# Nanobody substitutions against a bacterial GFA family protein

The target is a bacterial GFA family protein, or possibly one domain of it: MTIRGSCLCGAVSYEITGSFKVMGNCHCSICRKSHGAAFATWGIIDPDQFRWTSGETFVQAYESSPGRQRGFCQKCGTPLVSLHFGEVGEVVVGTVDDDPGMRPSEHIFVASKAPWHEISDTLPQFDEWPPEIDSSLTLEVR

The starting nanobody, numbered sequentially along its chain, is: QVQLQESGGGLVQAGGSLRLSCAASGNDYLLELLGWYRQAPGKEREFVAAIFRKGKTYYADSVKGRFTISRDNAKNTVYLQMNSLKPEDTAVYYCASYLGAYWGQGTQVTVSS

Modelled complex:
Amino acid sequence: MTIRGSCLCGAVSYEITGSFKVMGNCHCSICRKSHGAAFATWGIIDPDQFRWTSGETFVQAYESSPGRQRGFCQKCGTPLVSLHFGEVGEVVVGTVDDDPGMRPSEHIFVASKAPWHEISDTLPQFDEWPPEIDSSLTLEVR
Amino acid sequence: QVQLQESGGGLVQAGGSLRLSCAASGNDYLLELLGWYRQAPGKEREFVAAIFRKGKTYYADSVKGRFTISRDNAKNTVYLQMNSLKPEDTAVYYCASYLGAYWGQGTQVTVSS
């Protein structure tokens, strides 16, 4: 299985070998601003799944926090990837050209959700990262 | 969902060595990138070292050549070998997954002059 993606202008393209490890919707303020959107849909990968197939030299990076960079096409501005110490660890799913064979399974950072946006699906929602299951407090009530 | 449990902290003389361990468990994708951070009293938490599942490593400039991060993927355990310790290395050391999505409880390292 190969997932292919590209930026708006077509100058940058990439391939992912295999499938995403997880696909989800992030509502954090950095994702909302970097994408200009109510939330970002991202796919998490192992970095060795990823390769640029064209236009890597047009990928510019902005460090949004220590060790995390936001990679985008310098020609058209399309956000493409999240880089972790320079390795591609996440892909902006909106740049995937075909069906990746997976759907978002969760919403994260919902505590930072845009106040004008309402989530209308039934996917699990987490205020930040998905919580550790604590058997002492909550599982017996659910 | 990730659990991280540090061990190996303690008191050591300047120039000495310590080895920290962190047992990790939980969501596989959050264990792809593991690391160590530290926080001295009154200072912000700072990056120390990180390691990917495939073994690629990264270090803060202040610890390069003195600290070595490693991992045992069969045990999901990450290690920090700290050599040539200085009083400036005194801090609570935290194991972290995925650039700080989850943190351990911390282990105190104190380097006496």
């Amino acid at each position: 299985m190969t997932i292919r993606g590209s930026c708006l202008c077509g100058a940058v393209s990439y391939e992912i070998t295999g499938s995403f490890k997880v696909m989800g919707n992030c509502h954090c303020s950095i994702c909302r601003k970097s994408h200009g959107a109510a939330f970002a849909t991202w796919g998490i990968i192992d970095p060795d799944q990823f390769r640029w197939t064209s236009g890597e030299t047009f990928v510019q990076a902005y460090e949004s926090s220590p060790g995390r960079q936001r990679g985008f096409c310098q020609k058209c501005g399309t956000p493409l990837v999240s880089l972790h110490f320079g390795e591609v660890g996440e892909v902006v799913v909106g740049t995937v050209d075909d069906d990746p064979g997976m759907r978002p399974s969760e919403h994260i950072f919902v505590a930072s959700k845009a106040p004008w946006h309402e989530i209308s699906d039934t996917l699990p929602q987490f205020d930040e990262w998905p919580p550790e299951i604590d058997s002492s407090l909550t599982l017996e009530v659910r | 969902q990730v659990q991280l449990q540090e061990s190996g902290g303690g008191l050591v003389q300047a120039g000495g060595s310590l080895r920290l361990s962190c047992a990790a468990s939980g969501n596989d994708y959050l264990l792809e990138l593991l690391g160590w951070y530290r926080q001295a009293p009154g200072k912000e938490r700072e990056f120390v070292a990180a390691i990917f599942r495939k073994g690629k490593t990264y270090y803060a400039d202040s610890v390069k050549g003195r600290f070595t991060i490693s991992r045992d993927n069969a045990k999901n355990t990450v290690y920090l070998q700290m050599n040539s310790l200085k009083p400036e290395d005194t801090a609570v050391y935290y194991c972290a997954s995925y650039l700080g999505a989850y943190w351990g409880q911390g282990t105190q390292v104190t380097v006496s002059s």

All structures and binding outcomes described here are computed, and none has been measured.

## Trial 1: Y102->Q

The binder's Y102, in CDR3, rests against target W129 and hydrogen-bonds to the backbone of target P130. Glutamine here is predicted to impair binding. Q102 finds no lasting partner, and the nanobody shifts. A flexible amide probably cannot replace an aromatic ring beside tryptophan.

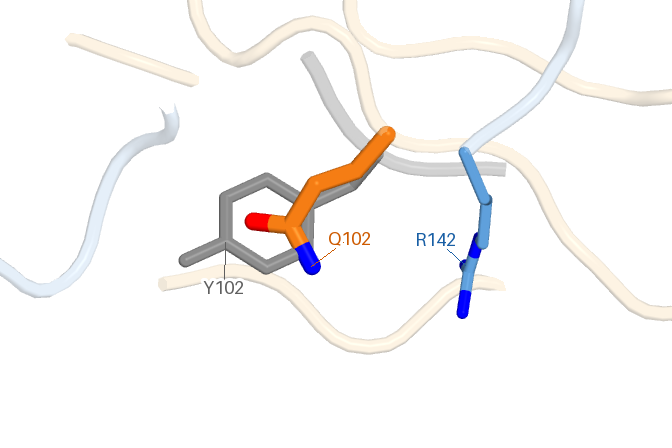
Y102->Q with target R142 and the old binder overlaid on the new pose; in close-ups, old side chains are gray, new ones orange and target residues blue. The close-ups each come from a single predicted structure, whose polar contacts are dashed; the text goes by what most predictions agree on, which may be fewer bonds.

## Trial 2: E32->S

In CDR1, E32 touches target P47 and lies near the like charge of target D46. Serine leaves predicted binding about the same, so E32 stays. S32 only grazes D46, and any relief from repulsion may be offset by losing the proline contact.

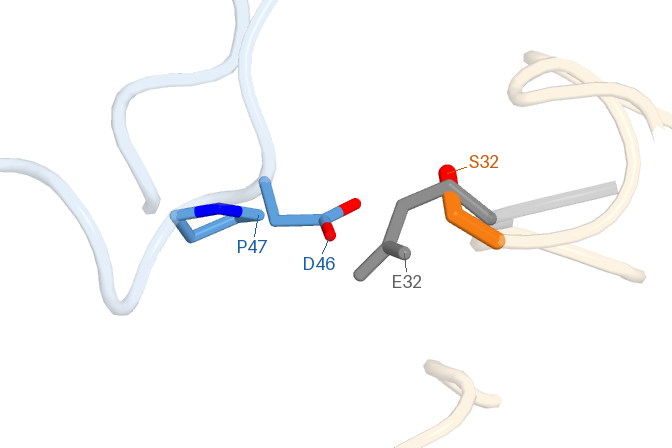
E32->S with target D46 and P47.

## Trial 3: Y29->M/F52->E

Y29 in CDR1 lies against target K21, V22 and I44, while F52 in CDR2 meets target P47, H84, F85 and E87. The calculation strongly disfavors this pair and cannot place the nanobody reliably. Losing both rings and bringing an acid near E87 are plausible causes, but their effects cannot be separated.

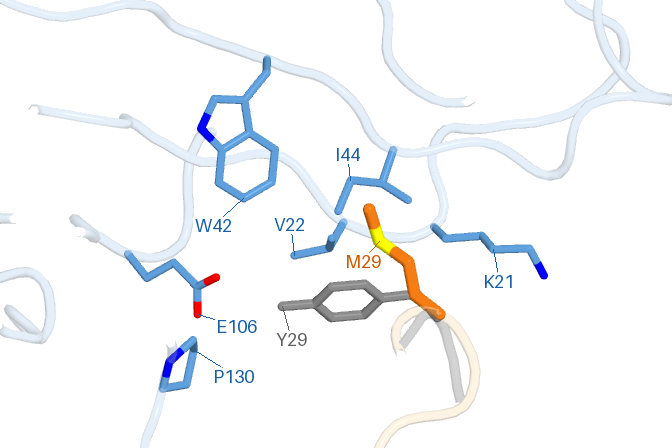
Y29->M, with the variant overlaid on the earlier pose, and target K21, V22, W42, I44, E106 and P130.

## Trial 4: L99->Y/Y102->V

L99 in CDR3 touches target G67, R68, H84 and F85, and Y102 engages target W129 and P130. The variant is a poorer predicted binder. In a shifted pose, Y99 meets target I44, H84 and G89, while V102 scarcely reaches W129. The larger ring may not fit leucine's site, though shortening residue 102 could also explain the result.

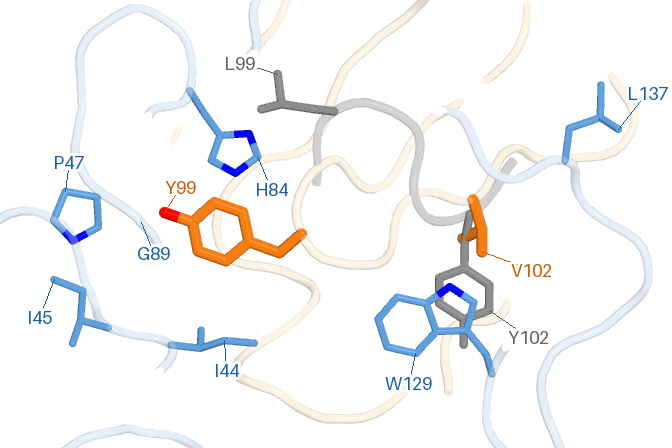
L99->Y/Y102->V, with the old binder overlaid on the new pose, and target I44, I45, P47, H84, G89, W129 and L137.

## Trial 5: Y98->R

Y98 in CDR3 contacts target I44, H84 and W129 and hydrogen-bonds to target E90. Arginine is predicted to improve binding, and this becomes the best design so far. The pose adjusts, and R98 gives up W129, keeps I44 and H84, and forms a salt bridge with E90. Arginine probably suits the site because its long stem preserves packing while its charged tip complements the acid.

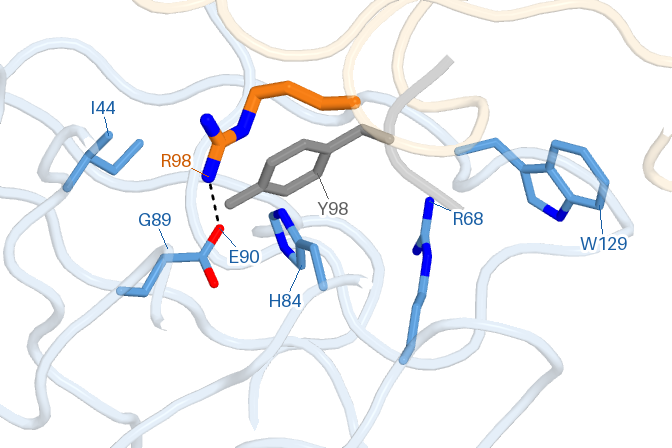
Y98->R with target I44, R68, H84, G89, E90 and W129.

## Trial 6: L33->I

L33 in CDR1 now sits against target H84 and F85. The calculation disfavors its isomer, isoleucine. I33 keeps H84 but loses F85 as the nanobody moves. Both side chains are equally large and nonpolar, so the position of the branch probably matters.

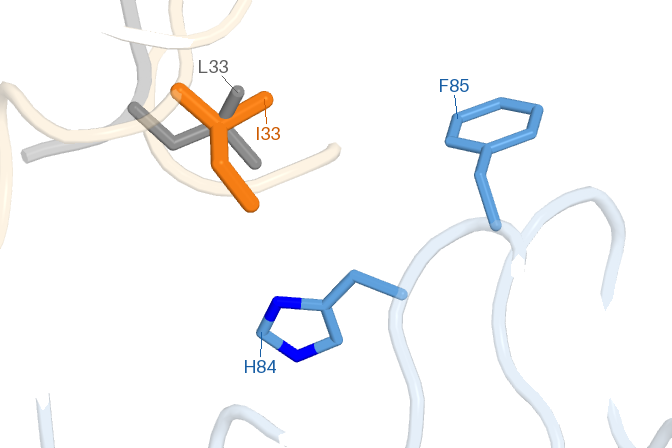
L33->I with target H84 and F85.

## Trial 7: N27->K/Y58->I

N27 in CDR1 has no persistent target contact, while Y58 in CDR2 leans on target F85 and hydrogen-bonds to its backbone. The pair gives a better predicted binder and is carried forward. I58 still touches F85, and the binder's K56 takes over the backbone hydrogen bond and settles against target E87. The smaller residue may make room for K56. K27 makes no lasting contact, but a contribution from its charge cannot be excluded.

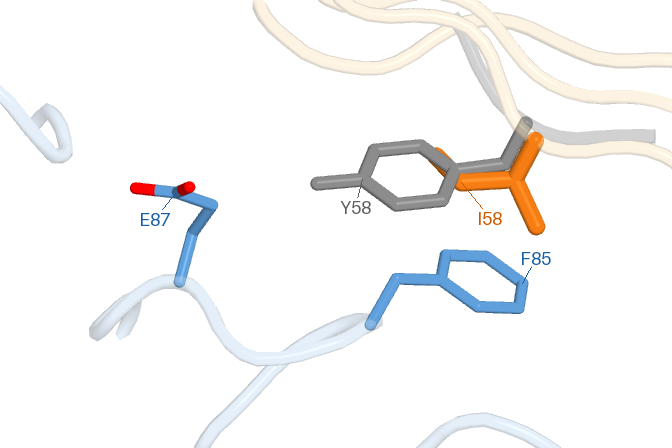
Y58->I with target F85 and E87.

## Trial 8: E32->Y

E32 still touches target P47, close to target D46. With tyrosine, predicted binding is essentially unchanged, and the substitution is not kept. Y32 retains P47 and hydrogen-bonds to target H84, while the binder's R53 pairs with D46. However, the binder's F52 and R98 both lose H84, so gains and losses may cancel.

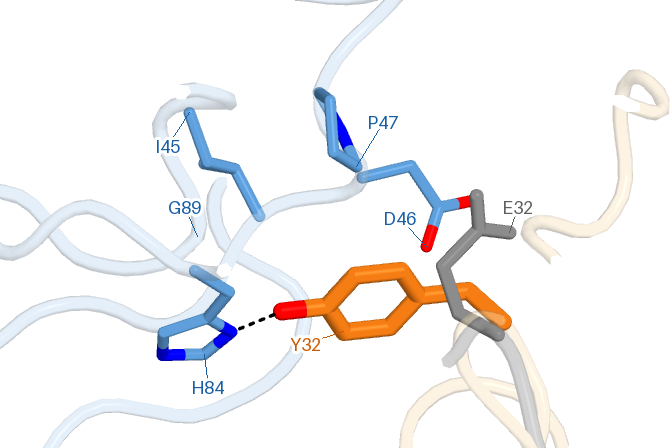
E32->Y with target I45, D46, P47, H84 and G89.

## Trial 9: F52->Y

The binder's F52 nestles among target P47, H84, F85 and E87. Adding a hydroxyl is predicted to impair binding severely. Y52 keeps P47 and E87 and hydrogen-bonds to the H84 backbone, but both it and the binder's A50 lose contact with F85. The new bond apparently fails to repay the lost nonpolar packing.

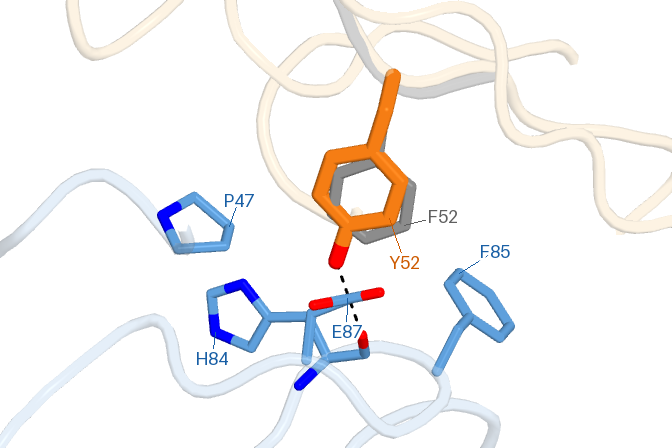
F52->Y with target P47, H84, F85 and E87.

## Trial 10: K27->N/E32->Y/I58->N

K27 has no stable partner, E32 sits by target D46 and P47, and I58 touches target F85. This combination is disfavored by the calculation. N27 remains unengaged, Y32 again bonds to target H84, and N58 still meets F85, but the binder's L33 and F52 lose some packing. Since E32->Y alone made little difference, suspicion falls on the other substitutions or on their combination with it.

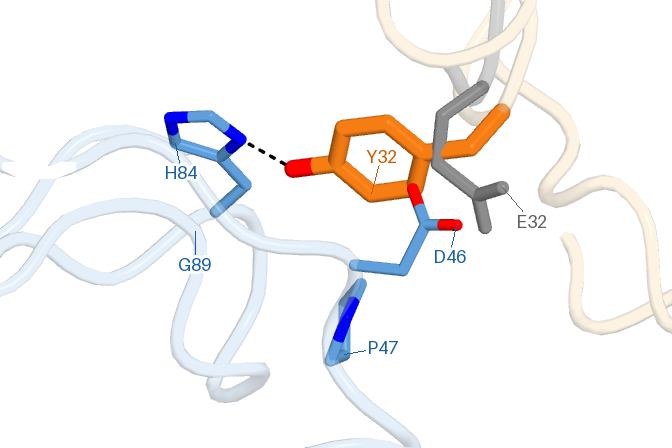
E32->Y with target D46, P47, H84 and G89.

## Trial 11: E32->Q/K54->R/K56->R

E32 lies near target D46. In CDR2, K54 forms a salt bridge with target D48, and K56 engages target E87 and the F85 backbone. Together the substitutions are predicted to improve binding, and all are retained in the best design so far.

Q32 hydrogen-bonds to D46 and keeps target P47. R54 switches to E87, R56 preserves the lysine's salt bridge and hydrogen bond, and the binder's R53 pairs with D46. Better complementarity to these acids is a likely reason, although no single substitution can be credited.

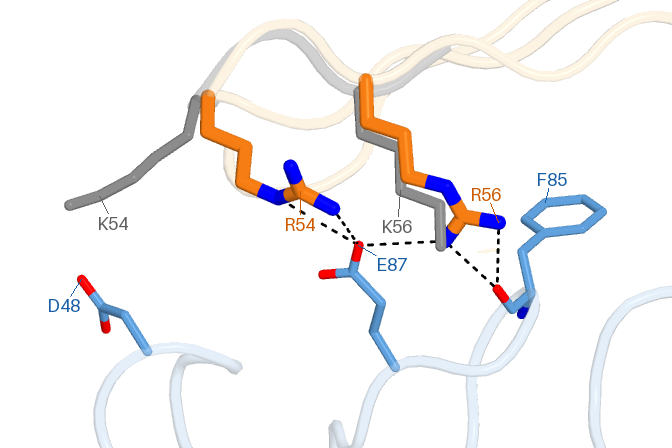
K56->R and K54->R with target D48, F85 and E87.

## Trial 12: F52->R/R54->N

F52 now contacts target F85 and E87, and R54 pairs with E87. The result is a much poorer predicted binder. In an altered pose, R52 forms a salt bridge with E87 and bonds to the backbones of target H84 and F85, while N54 is left unpartnered. As with Y52, polar bonds may not make up for the phenyl ring's packing, though losing R54 could matter too.

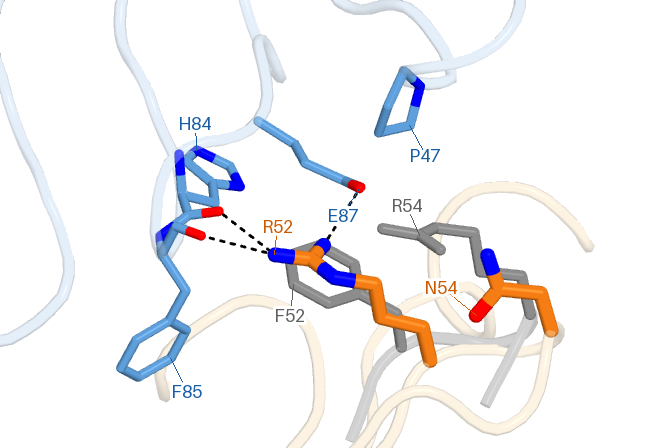
F52->R/R54->N with target P47, H84, F85 and E87.

## Trial 13: R53->H/R54->W

These CDR2 arginines form salt bridges, R53 with target D46 and R54 with target E87. Predicted binding falls sharply on replacing both. H53 hardly reaches D46, W54 lies against target P47 and E87, and the shifted binder's Q1 loses target P130 and E132. Added ring surface seems a poor exchange for charge pairing.

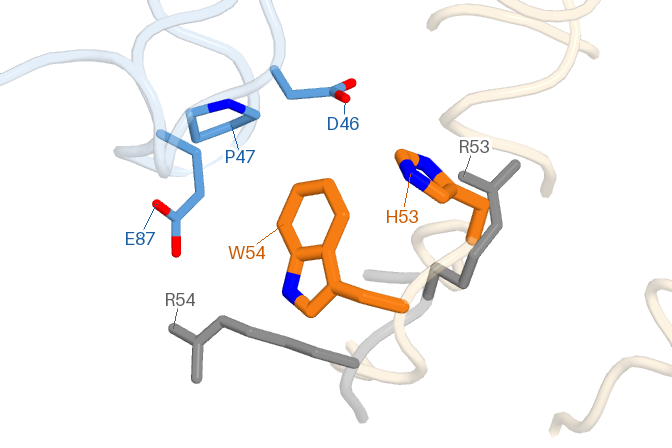
R53->H/R54->W with target D46, P47 and E87.

## Trial 14: A50->S/L99->G

A50 in CDR2 touches target F85, which L99 also meets along with target G67, R68 and H84. The calculation heavily disfavors the variant. S50 only brushes F85, G99 makes no sustained contact, and the pose moves. Both substitutions remove nonpolar contact around F85, and glycine may also loosen CDR3.

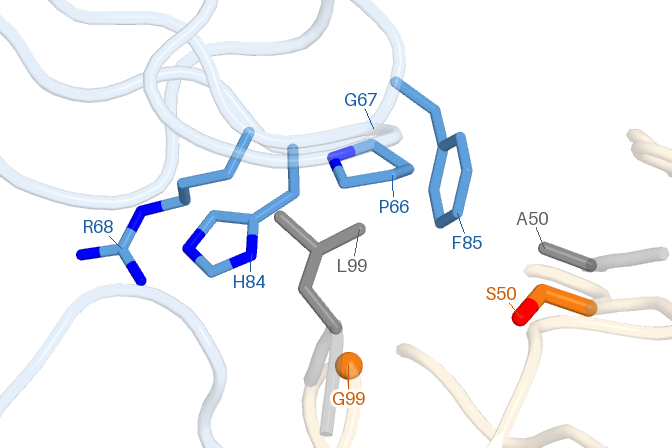
A50->S/L99->G with target P66, G67, R68, H84 and F85.

## Trial 15: Y29->S/L33->Q/R98->G

Y29 covers target K21, V22 and I44, and L33 meets target H84 and F85. R98 touches I44 and H84 and bonds to target E90 and the G89 backbone. This variant is a far poorer predicted binder, and no dependable pose emerges. Removing packing and a salt bridge together probably leaves too little to orient the nanobody.

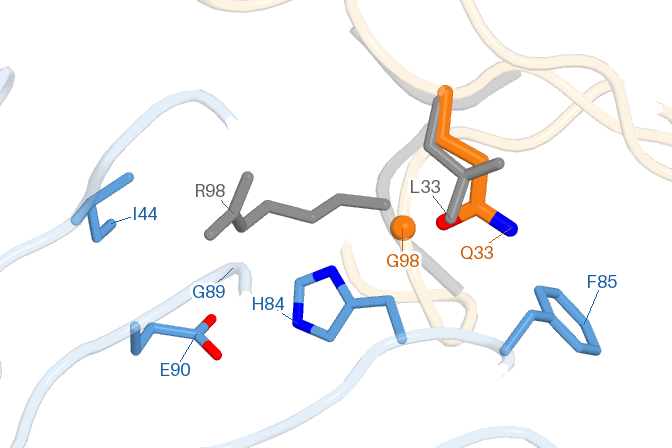
R98->G and L33->Q, with the variant overlaid on the earlier pose, and target I44, H84, F85, G89 and E90.

## Trial 16: L33->M/R98->L/A101->V

L33 contacts target H84 and F85, R98 pairs with target E90, and A101 in CDR3 touches target W129. The set is predicted to impair binding greatly. The pose shifts and M33 keeps leucine's partners, but L98 only skims H84 and F85, and V101 makes little contact with W129. The missing salt bridge is a plausible cause, though it is not isolated here.

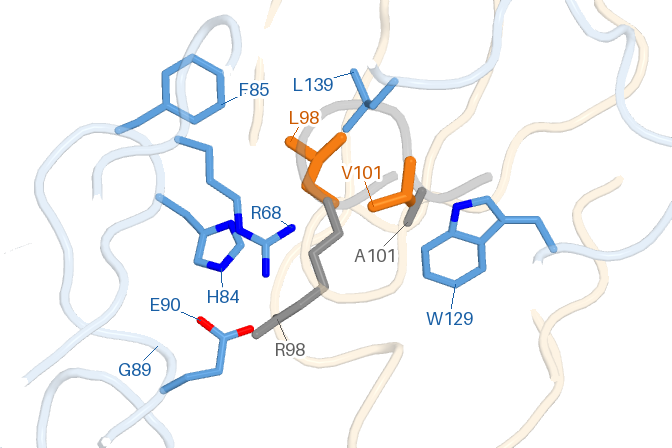
R98->L and A101->V with target R68, H84, F85, G89, E90, W129 and L139.

## Trial 17: Y29->L

The binder's Y29 spans target K21, V22 and I44. Leucine alone is strongly disfavored by the calculation. L29 reaches only K21, and the binder also loses the hydrogen bonds from Q32 to target D46 and from Q1 to target E132. The site appears to need tyrosine's breadth and reach, consistent with the methionine and serine variants.

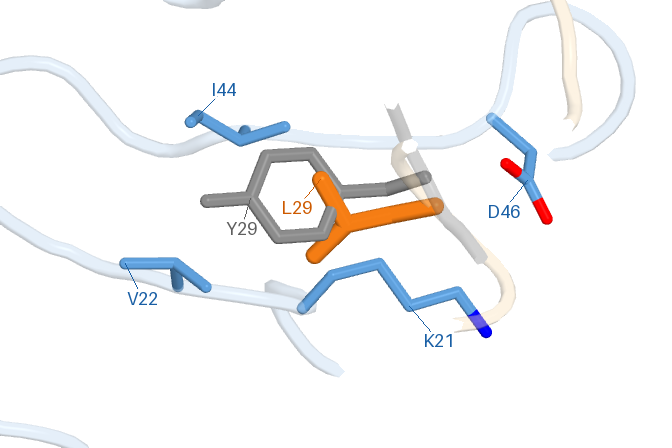
Y29->L with target K21, V22, I44 and D46.

## The final design

The best design overall comes from trial 11 and carries N27->K/E32->Q/K54->R/K56->R/Y58->I/Y98->R. It is a far better predicted binder than the starting nanobody, with a confidently modelled interface.

Its sequence is: QVQLQESGGGLVQAGGSLRLSCAASGKDYLLQLLGWYRQAPGKEREFVAAIFRRGRTIYADSVKGRFTISRDNAKNTVYLQMNSLKPEDTAVYYCASRLGAYWGQGTQVTVSS

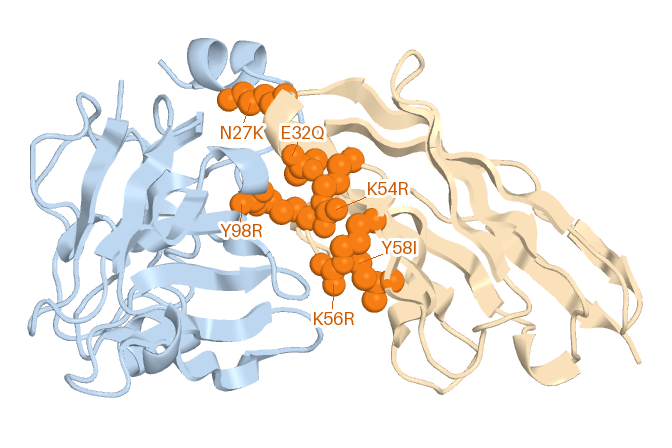
The final complex, with the target pale blue, the binder pale orange and side chains that differ from the start as orange spheres.

## What this target wants from a binder

The predictions favor closely fitted nonpolar side chains around target H84 and F85, supplied by the binder's L33, A50, F52, I58 and L99. They also favor tyrosines at binder position 29, across target K21, V22 and I44, and at position 102, beside target W129.

Around this packing, the calculation prefers positive charges facing the target's acids: R98 at E90, R54 and R56 at E87, and R53 at D46. Only R98 is supported by a single substitution. Binder position 32 is more tolerant, with glutamine offering a hydrogen bond to D46.

The changes to avoid, according to the predictions, are shrinking the tyrosines, stripping the arginines and trading contact with F85 for polar bonds. Even the conservative substitutions L33->I and F52->Y are predicted to weaken binding.